The binder covered a patch of TsaE, a bacterial tRNA threonylcarbamoyladenosine biosynthesis protein, where a loop bearing a tyrosine and a threonine runs into a strand with exposed glutamates. Beside them, a helical stretch presents a tryptophan and a methionine among acidic residues. All structures and binding effects described here were predicted by computation, and none was measured.

Target sequence: MNVFLADEAETLAFAGRFFAERVRPGWVVYLHGQLGAGKTTFVRGCLRATGYQGIVKSPTYTLVEEYRLDNGLTLYHFDLYRLNDSSELEWMGIRDYFRPDSIAFIEWPERGAGLLPAPDAEVALKPQGQGRVIGLTEASSTTAD

Starting minibinder, 86 residues: QLERLIRQMELLRQAFSHLYKGKPGEMSGEEIEVVRSLAADSDEDEAMFERLLSGGVSSEEERKEIVRKLYSRLQKKLARRIREAQ

Here is the predicted structure of the unmutated complex.
């Protein structure tokens, strides 16, 4: 589905509704879009839906940030833009983050192609005027092979 | 200071690239010092690092497991310091 969002506030609200209504424990969500397209704003909106009120910044240099949620789940936010090479995913233990009691949001997932799990959902953000268009695709909503 | 901590994260990632490949001798002195500094508050972390340095790990599979565990622990310590410096 494609949705136009006029500003940051609408992006936060849409992300919060998406998280509350669609995301399930164990989900992996890919975030696509150019630098500044709103990927981190989308993650912030999802985290706010959990009751988290703290700072949300992309983990550009650390590659991963962990948020422990009140319901016992853990949310991991990845930014793979500065990934050195695919072997880094192996020694950082990337596979250990994808658990039934976790939710993962991955910015720049193409940098980890071949070593990341298939996503449960993909969110693509594209700037348009003063707002952005969000394309949302869920694995369960596609014709599966 | 934030810039110093970001440089330490770069060094940590470089160090663990070498350790994962089983090439501790390729680590620079700066890389060794960052790992030791981050491990210093935990006997377990220090022991894991010394095993990786000395080649006292019996198999490639065990080495890679120790590397993943130690990196996760040290990365979390440094990431927290970066958050606190902002």
């Amino acid at each position: 589905m494609n949705v136009f969002l006029a500003d940051e506030a609408e992006t936060l609200a849409f992300a919060g509704r998406f998280f509350a209504e669609r995301v399930r424990p164990g989900w992996v969500v890919y975030l696509h879009g150019q630098l500044g397209a709103g990927k981190t704003t989308f993650v912030r909106g999802c985290l706010r839906a959990t009751g988290y009120q703290g700072i949300v910044k992309s983990p550009t240099y650390t590659l991963v940030e962990e948020y422990r949620l009140d319901n016992g789940l853990t949310l991991y936010h990845f930014d793979l833009y500065r990934l050195n090479d695919s072997s880094e995913l192996e020694w950082m233990g990337i596979r250990d983050y994808f658990r039934p009691d976790s939710i993962a949001f991955i910015e720049w997932p193409e940098r980890g192609a071949g070593l990341l799990p298939a996503p449960d959902a993909e969110v693509a953000l594209k700037p348009q005027g003063q707002g952005r268009v969000i394309g949302l695709t869920e694995a369960s909503s596609t014709t599966a092979d | 200071q934030l810039e110093r901590l970001i440089r330490q994260m770069e060094l940590l990632r470089q160090a663990f690239s070498h350790l994962y490949k089983g090439k501790p001798g390729e680590m620079s002195g700066e890389e060794i010092e960052v790992v030791r500094s981050l491990a210093a508050d935990s006997d377990e972390d220090e022991a894991m690092f010394e095993r990786l340095l000395s080649g006292g790990v019996s198999s490639e599979e065990e080495r890679k497991e120790i590397v993943r565990k130690l990196y996760s622990r040290l990365q979390k310590k440094l990431a927290r310091r970066i958050r606190e410096a902002q």

The binder faced the target with helices 1 and 4. On helix 1, Ile6 and Met9 lay against target Tyr61 and Thr62, while Arg13, Phe16, Ser17 and Tyr20 gathered around target Trp91. On helix 4, Arg68 and Tyr71 also met that tryptophan, and the later turns ran past target Thr62 toward Glu65 and Glu66.

## Variant 1: positions 10 and 75

Changing binder glutamate 10 to methionine and glutamine 75 to histidine was predicted to be beneficial. Glu10 had made no lasting contact, whereas Met10 rested against target Tyr61. His75 kept the glutamine's hydrogen bond to the backbone of target Thr62. Elsewhere, binder Arg13 gained a hydrogen bond to the backbone of target Tyr61, binder Lys76 lost its salt bridge to target Glu66, and binder Ala79 eased away from target Thr62.

Covering the tyrosine ring with a nonpolar side chain is a plausible source of the gain, although the replacements were not tested apart. This variant became the current lead.

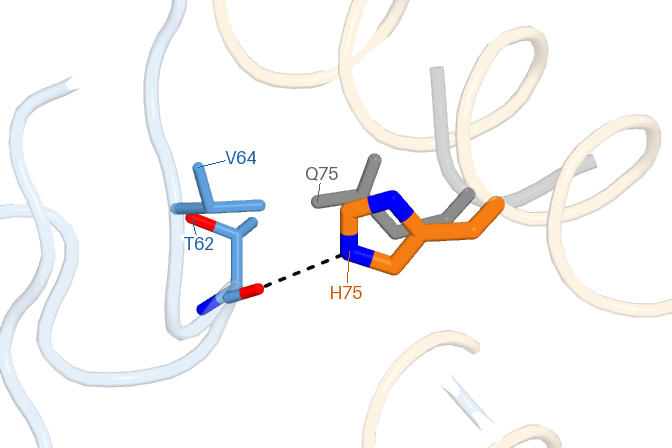
Glutamine 75 to histidine beside target Thr62 and Val64, with the old side chain in gray, the new one in orange and target residues in blue. Each close-up shows one of several predicted models, with close polar atoms joined by dashes; some don't hold up in repeat predictions, and the text doesn't count them.

## Variant 2: position 10

The replacement of methionine 10 to isoleucine was predicted to be neutral. Isoleucine lay against target Tyr61 as methionine had, which suggests that either a flexible or a branched nonpolar side chain can serve here. The current lead kept Met10.

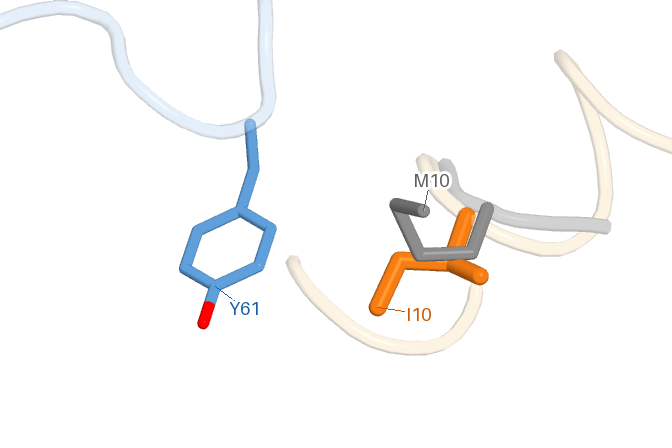
Methionine 10 to isoleucine, with target Tyr61.

## Variant 3: positions 6 and 13

Isoleucine 6 to leucine, together with arginine 13 to phenylalanine, gave a predicted loss. Leu6 preserved the contact with target Tyr61. Binder Arg13 had hydrogen-bonded to the backbones of target Tyr61 and Arg82, formed a salt bridge with Glu88, and lain along Leu63 and Trp91. Phe13 touched target Asn84, Asp85, Glu88 and Trp91 but made none of those polar bonds.

A phenyl ring has neither the charge nor the hydrogen-bond donors of arginine, so position 13 is the likelier cause. Neither replacement was kept.

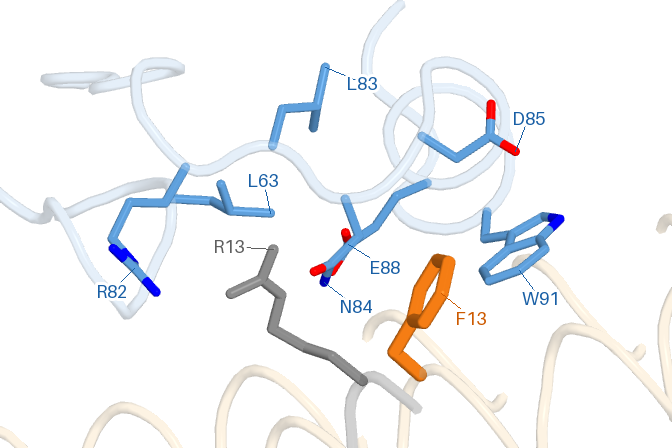
Arginine 13 to phenylalanine among target residues including Leu63, Arg82, Glu88 and Trp91.

## Variant 4: positions 6 and 82

A variant carrying isoleucine 6 to alanine and isoleucine 82 to valine was inferior to the current lead by the computed score. Ala6 still reached target Tyr61, while Val82 lost the marginal contact that binder Ile82 had with target Thr62. Both replacements shortened a side chain, so thinner coverage of this target loop may explain the result. Both isoleucines stayed.

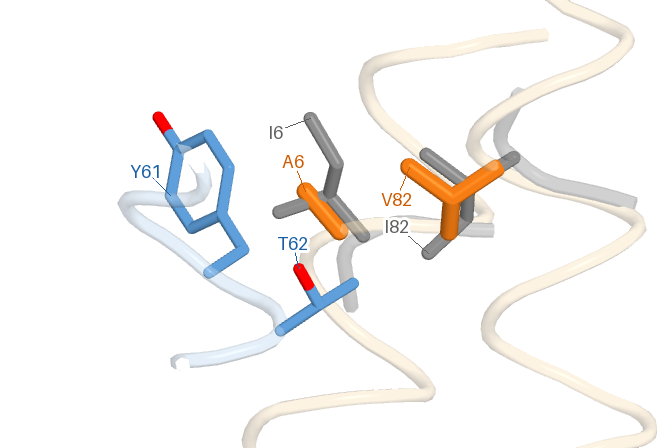
Isoleucine 6 to alanine and isoleucine 82 to valine, with target Tyr61 and Thr62.

## Variant 5: positions 1, 20, 68 and 81

Glutamine 1 to asparagine, tyrosine 20 to tryptophan, arginine 68 to lysine and arginine 81 to lysine were together predicted to be advantageous. Binder positions 1 and 81 had no persistent target contact before or after, and Lys68 met target Trp91 as the arginine had. Binder Tyr20 had hydrogen-bonded to target Glu90 and touched Trp91. Trp20 gave up that bond and lay against both residues.

The broader indole ring may cover this part of the target helix better, but its contribution was not isolated. All four replacements passed into the current lead.

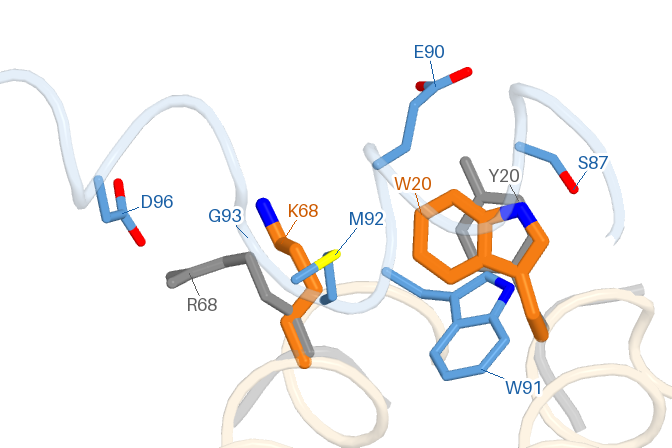
Tyrosine 20 to tryptophan and arginine 68 to lysine, near target Glu90, Trp91, Gly93 and Asp96.

## Variant 6: positions 9 and 71

Pairing methionine 9 to tyrosine with tyrosine 71 to isoleucine was predicted to be strongly deleterious. Tyr9 kept the methionine's contact with target Thr62, added a hydrogen bond to its backbone and also reached Tyr61. However, binder His75 lost its own bond to the Thr62 backbone. Ile71 still touched target Trp91 but no longer reached Met92.

The smaller residue at 71 may have left a gap, and the tyrosine at 9 may have displaced the histidine. The variant was dropped despite its new contacts.

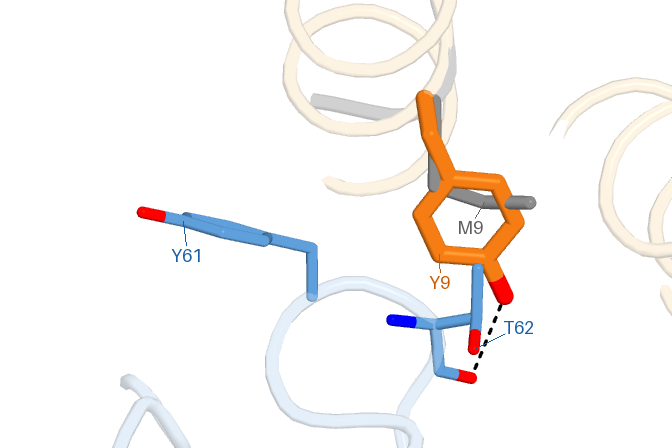
Methionine 9 to tyrosine, with target Tyr61 and Thr62.

## Variant 7: positions 13 and 17

Arginine 13 to lysine and serine 17 to aspartate produced a large predicted loss. Lys13 retained the salt bridge to target Glu88, the backbone bond to Tyr61 and the contact with Trp91, but lost the backbone bond to Arg82 and the contact with Leu63. Asp17, like the serine, only grazed target Trp91.

Lysine's amine probably cannot span the partners that arginine's wide guanidinium group does. The aspartate also brought negative charge toward an acidic helix, so either replacement could have contributed. Neither was carried forward.

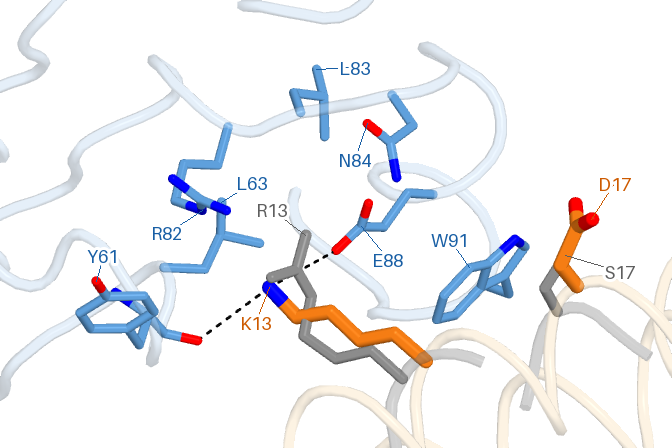
Arginine 13 to lysine and serine 17 to aspartate, with target Tyr61, Leu63, Arg82, Glu88 and Trp91.

## Variant 8: positions 16 and 71

The combination of phenylalanine 16 to leucine and tyrosine 71 to arginine was predicted to be severely damaging. The contacts alone did not explain this. Leu16 still met target Trp91, and Arg71 stayed against Trp91 and Met92 while adding hydrogen bonds to target Tyr97 and the Met92 backbone.

One possibility is that aromatic rings fit around the tryptophan better, and that partly burying a charge cost more than the new bonds returned. The current lead kept Phe16 and Tyr71.

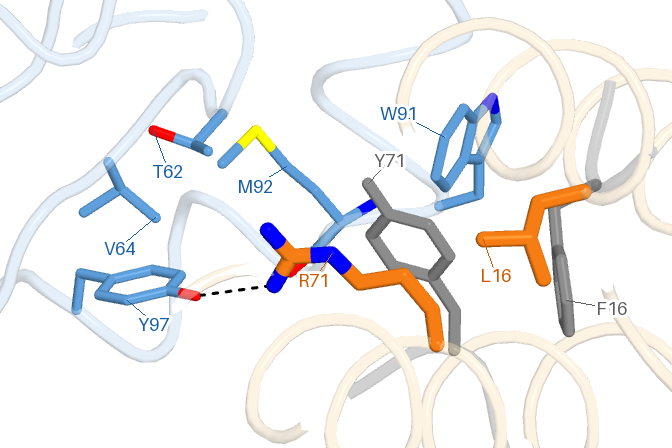
Tyrosine 71 to arginine and phenylalanine 16 to leucine, near target Trp91, Met92 and Tyr97.

## Variant 9: positions 75 and 79

Histidine 75 to glutamine, combined with alanine 79 to tyrosine, was predicted to be deleterious. Gln75 lacked the backbone bond to target Thr62 and only brushed Val64 and Tyr97. Where Ala79 had skimmed target Thr62, Tyr79 lay along the target strand, hydrogen-bonding to Glu65 and the backbone of Glu66.

Glutamine had made the Thr62 bond in the starting design, so the bulky tyrosine may have shifted helix 4 enough to break it. Both replacements were discarded.

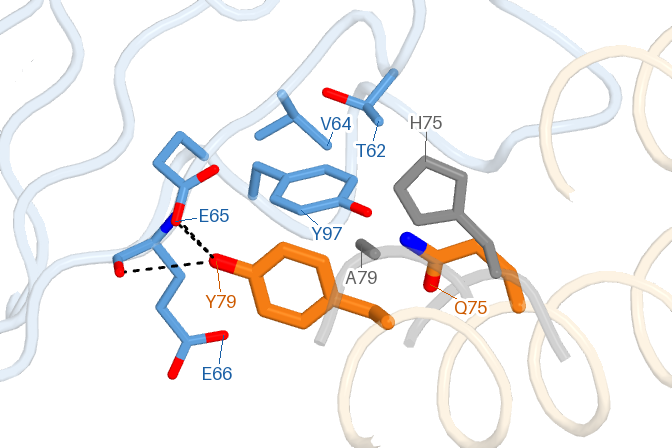
Alanine 79 to tyrosine and histidine 75 to glutamine, with target Thr62, Val64, Glu65, Glu66 and Tyr97.

## Variant 10: positions 9, 17, 71 and 76

With methionine 9 to phenylalanine, serine 17 to glycine, tyrosine 71 to histidine and lysine 76 to threonine, the design was far inferior by the computed score. Phe9 still met target Thr62, and Gly17 remained at the fringe of Trp91. His71 kept the contacts with target Trp91 and Met92 and added a hydrogen bond to the Trp91 backbone. Thr76 made no stable contact, and removed a positive charge from near target Arg68.

Little in these contacts accounted for the loss. Glycine and threonine both favor helices poorly, and histidine offers less nonpolar surface than tyrosine, so several causes are possible. The current lead was unchanged.

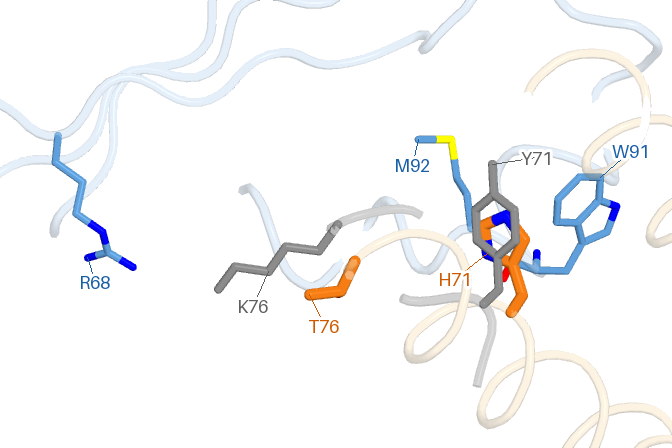
Tyrosine 71 to histidine and lysine 76 to threonine, with target Arg68, Trp91 and Met92.

## Variant 11: position 68

On its own, binder lysine 68 to isoleucine gave a predicted gain. Both side chains lay against target Trp91, but isoleucine presumably offered the ring a firmer nonpolar surface, with no charge needing water. Binder Lys76 also no longer sat close to the like-charged target Arg68, which may have helped. Ile68 joined the current lead.

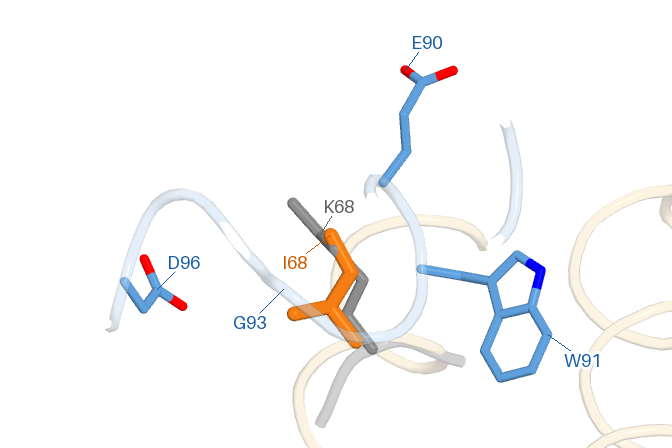
Lysine 68 to isoleucine, with target Glu90, Trp91, Gly93 and Asp96.

## Variant 12: positions 13, 20, 75 and 86

Arginine 13 to asparagine, tryptophan 20 to asparagine, histidine 75 to isoleucine and glutamine 86 to tyrosine were jointly predicted to be highly deleterious. The variant could not be placed reliably on the target, so its contacts are unknown. It gave up the Arg13 polar network, the ring covering target Glu90 and Trp91, and the side chain bonded to target Thr62. These losses probably mattered more than that of Gln86, which had scarcely reached target Lys57. None of the replacements was kept.

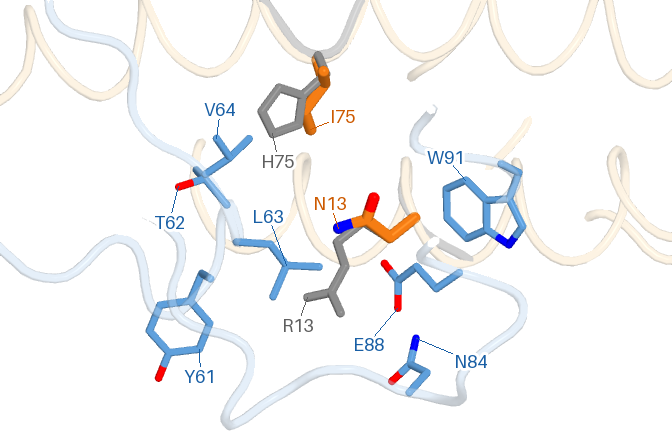
Arginine 13 to asparagine and histidine 75 to isoleucine, overlaid on the earlier design's pose near target Tyr61, Thr62, Glu88 and Trp91.

## Variant 13: positions 79 and 83

Alanine 79 to asparagine and arginine 83 to phenylalanine made the design superior by the computed score. Ala79 had no consistent contact in the current lead, whereas Asn79 nestled against target Thr62 and hydrogen-bonded to it and to Glu65. Phe83 exchanged the arginine's salt bridge with target Glu65 for packing against the same residue. Binder Lys76 again came close to target Arg68.

The asparagine may have taken over as the glutamate's polar partner while the ring added coverage, though their shares cannot be separated. Both entered the current lead.

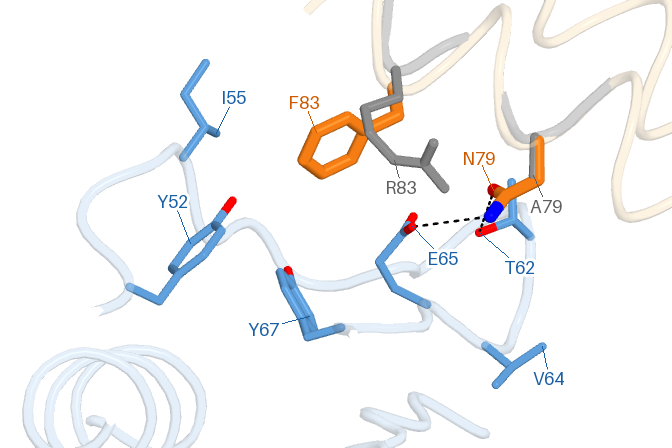
Arginine 83 to phenylalanine and alanine 79 to asparagine, near target Ile55, Thr62, Glu65 and Tyr67.

## Variant 14: positions 13, 68, 71 and 82

Combining arginine 13 to asparagine, isoleucine 68 to valine, tyrosine 71 to histidine and isoleucine 82 to phenylalanine brought a large predicted loss. The modelled placement was too uncertain to show new contacts. Binder Arg13, Ile68 and Tyr71 had all bordered target Trp91, so shrinking them together may have opened that site and undone the arginine's polar bonds. Ile82 had been only lightly in touch with target Thr62. The variant was set aside.

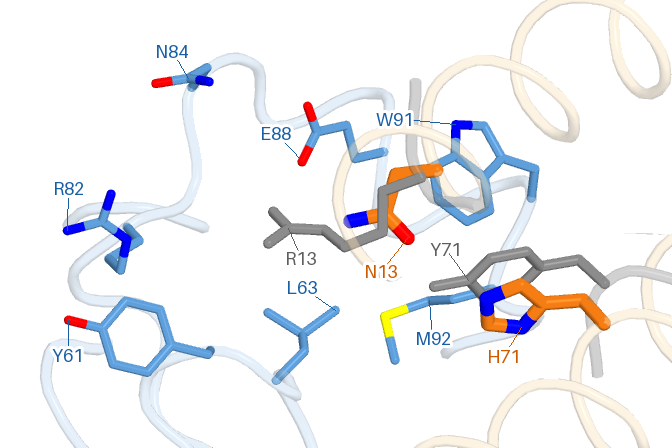
Arginine 13 to asparagine and tyrosine 71 to histidine, with target Tyr61, Arg82, Glu88, Trp91 and Met92.

## Variant 15: positions 68 and 79

Returning binder isoleucine 68 to arginine and asparagine 79 to alanine was predicted to be damaging. The arginine still met target Trp91, but Ala79 lost the hydrogen bonds to target Thr62 and Glu65 and kept only a glancing contact with Thr62. This fits a preference for a nonpolar residue at 68 and a hydrogen-bonding one at 79, without showing which mattered more. Ile68 and Asn79 stayed.

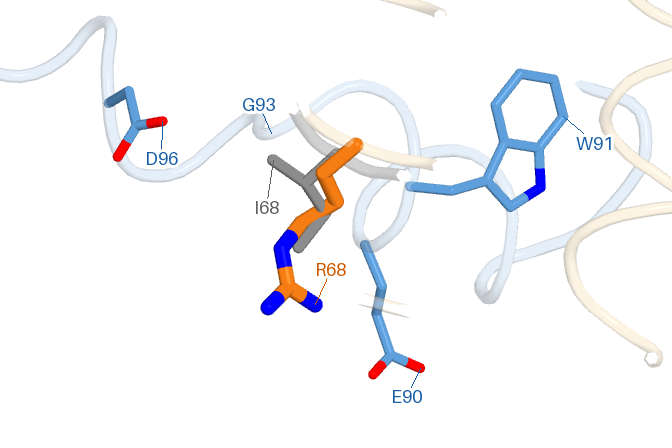
Isoleucine 68 to arginine, with target Glu90, Trp91, Gly93 and Asp96.

## Variant 16: position 67

Valine 67 to leucine was predicted to be tolerated, with essentially no change. The longer side chain turned a faint contact with target Trp91 into a fuller one, but perhaps added little to a ring that was already well enclosed. The current lead kept Val67.

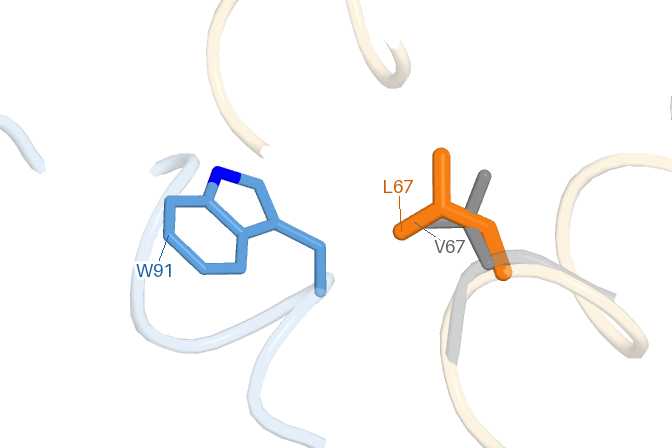
Valine 67 to leucine, with target Trp91.

## The final design and what the target favors

The best design overall was variant 13, which was predicted to be far superior to the starting design. It carried Asn1, Met10, Trp20, Ile68, His75, Asn79, Lys81 and Phe83, and its interface was modelled with confidence.

Final sequence: NLERLIRQMMLLRQAFSHLWKGKPGEMSGEEIEVVRSLAADSDEDEAMFERLLSGGVSSEEERKEIVIKLYSRLHKKLNRKIFEAQ

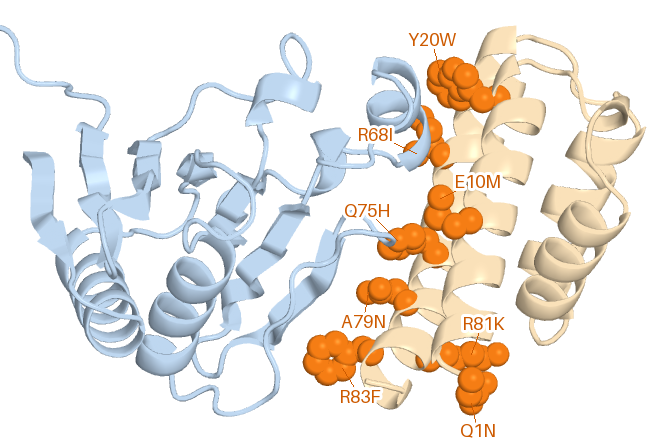
The final complex, with the target in pale blue, the binder in pale orange and side chains that differ from the start as orange spheres.

The predictions favor a binder that encloses target Trp91 with aromatic side chains at positions 16, 20 and 71 and a nonpolar one at 68, where isoleucine was the only improvement isolated as a single replacement. They favor arginine at 13, linking target Glu88 to the backbones of Tyr61 and Arg82. Over target Tyr61 and Thr62, they favor medium-sized nonpolar residues at binder positions 6, 9 and 10, with a hydrogen-bonding residue such as histidine at 75. Toward target Glu65, they favor asparagine at 79 paired with phenylalanine at 83.

The predictions argue against replacing binder Arg13 or Tyr71, since every variant that did so fared worse, although always alongside other replacements. They also suggest caution with aspartate or glycine at 17, and with bulky rings at 9 or 79 that might disturb the bond from position 75 to target Thr62. Added contacts did not assure a predicted gain, particularly when an existing backbone bond or aromatic contact was given up in the same variant.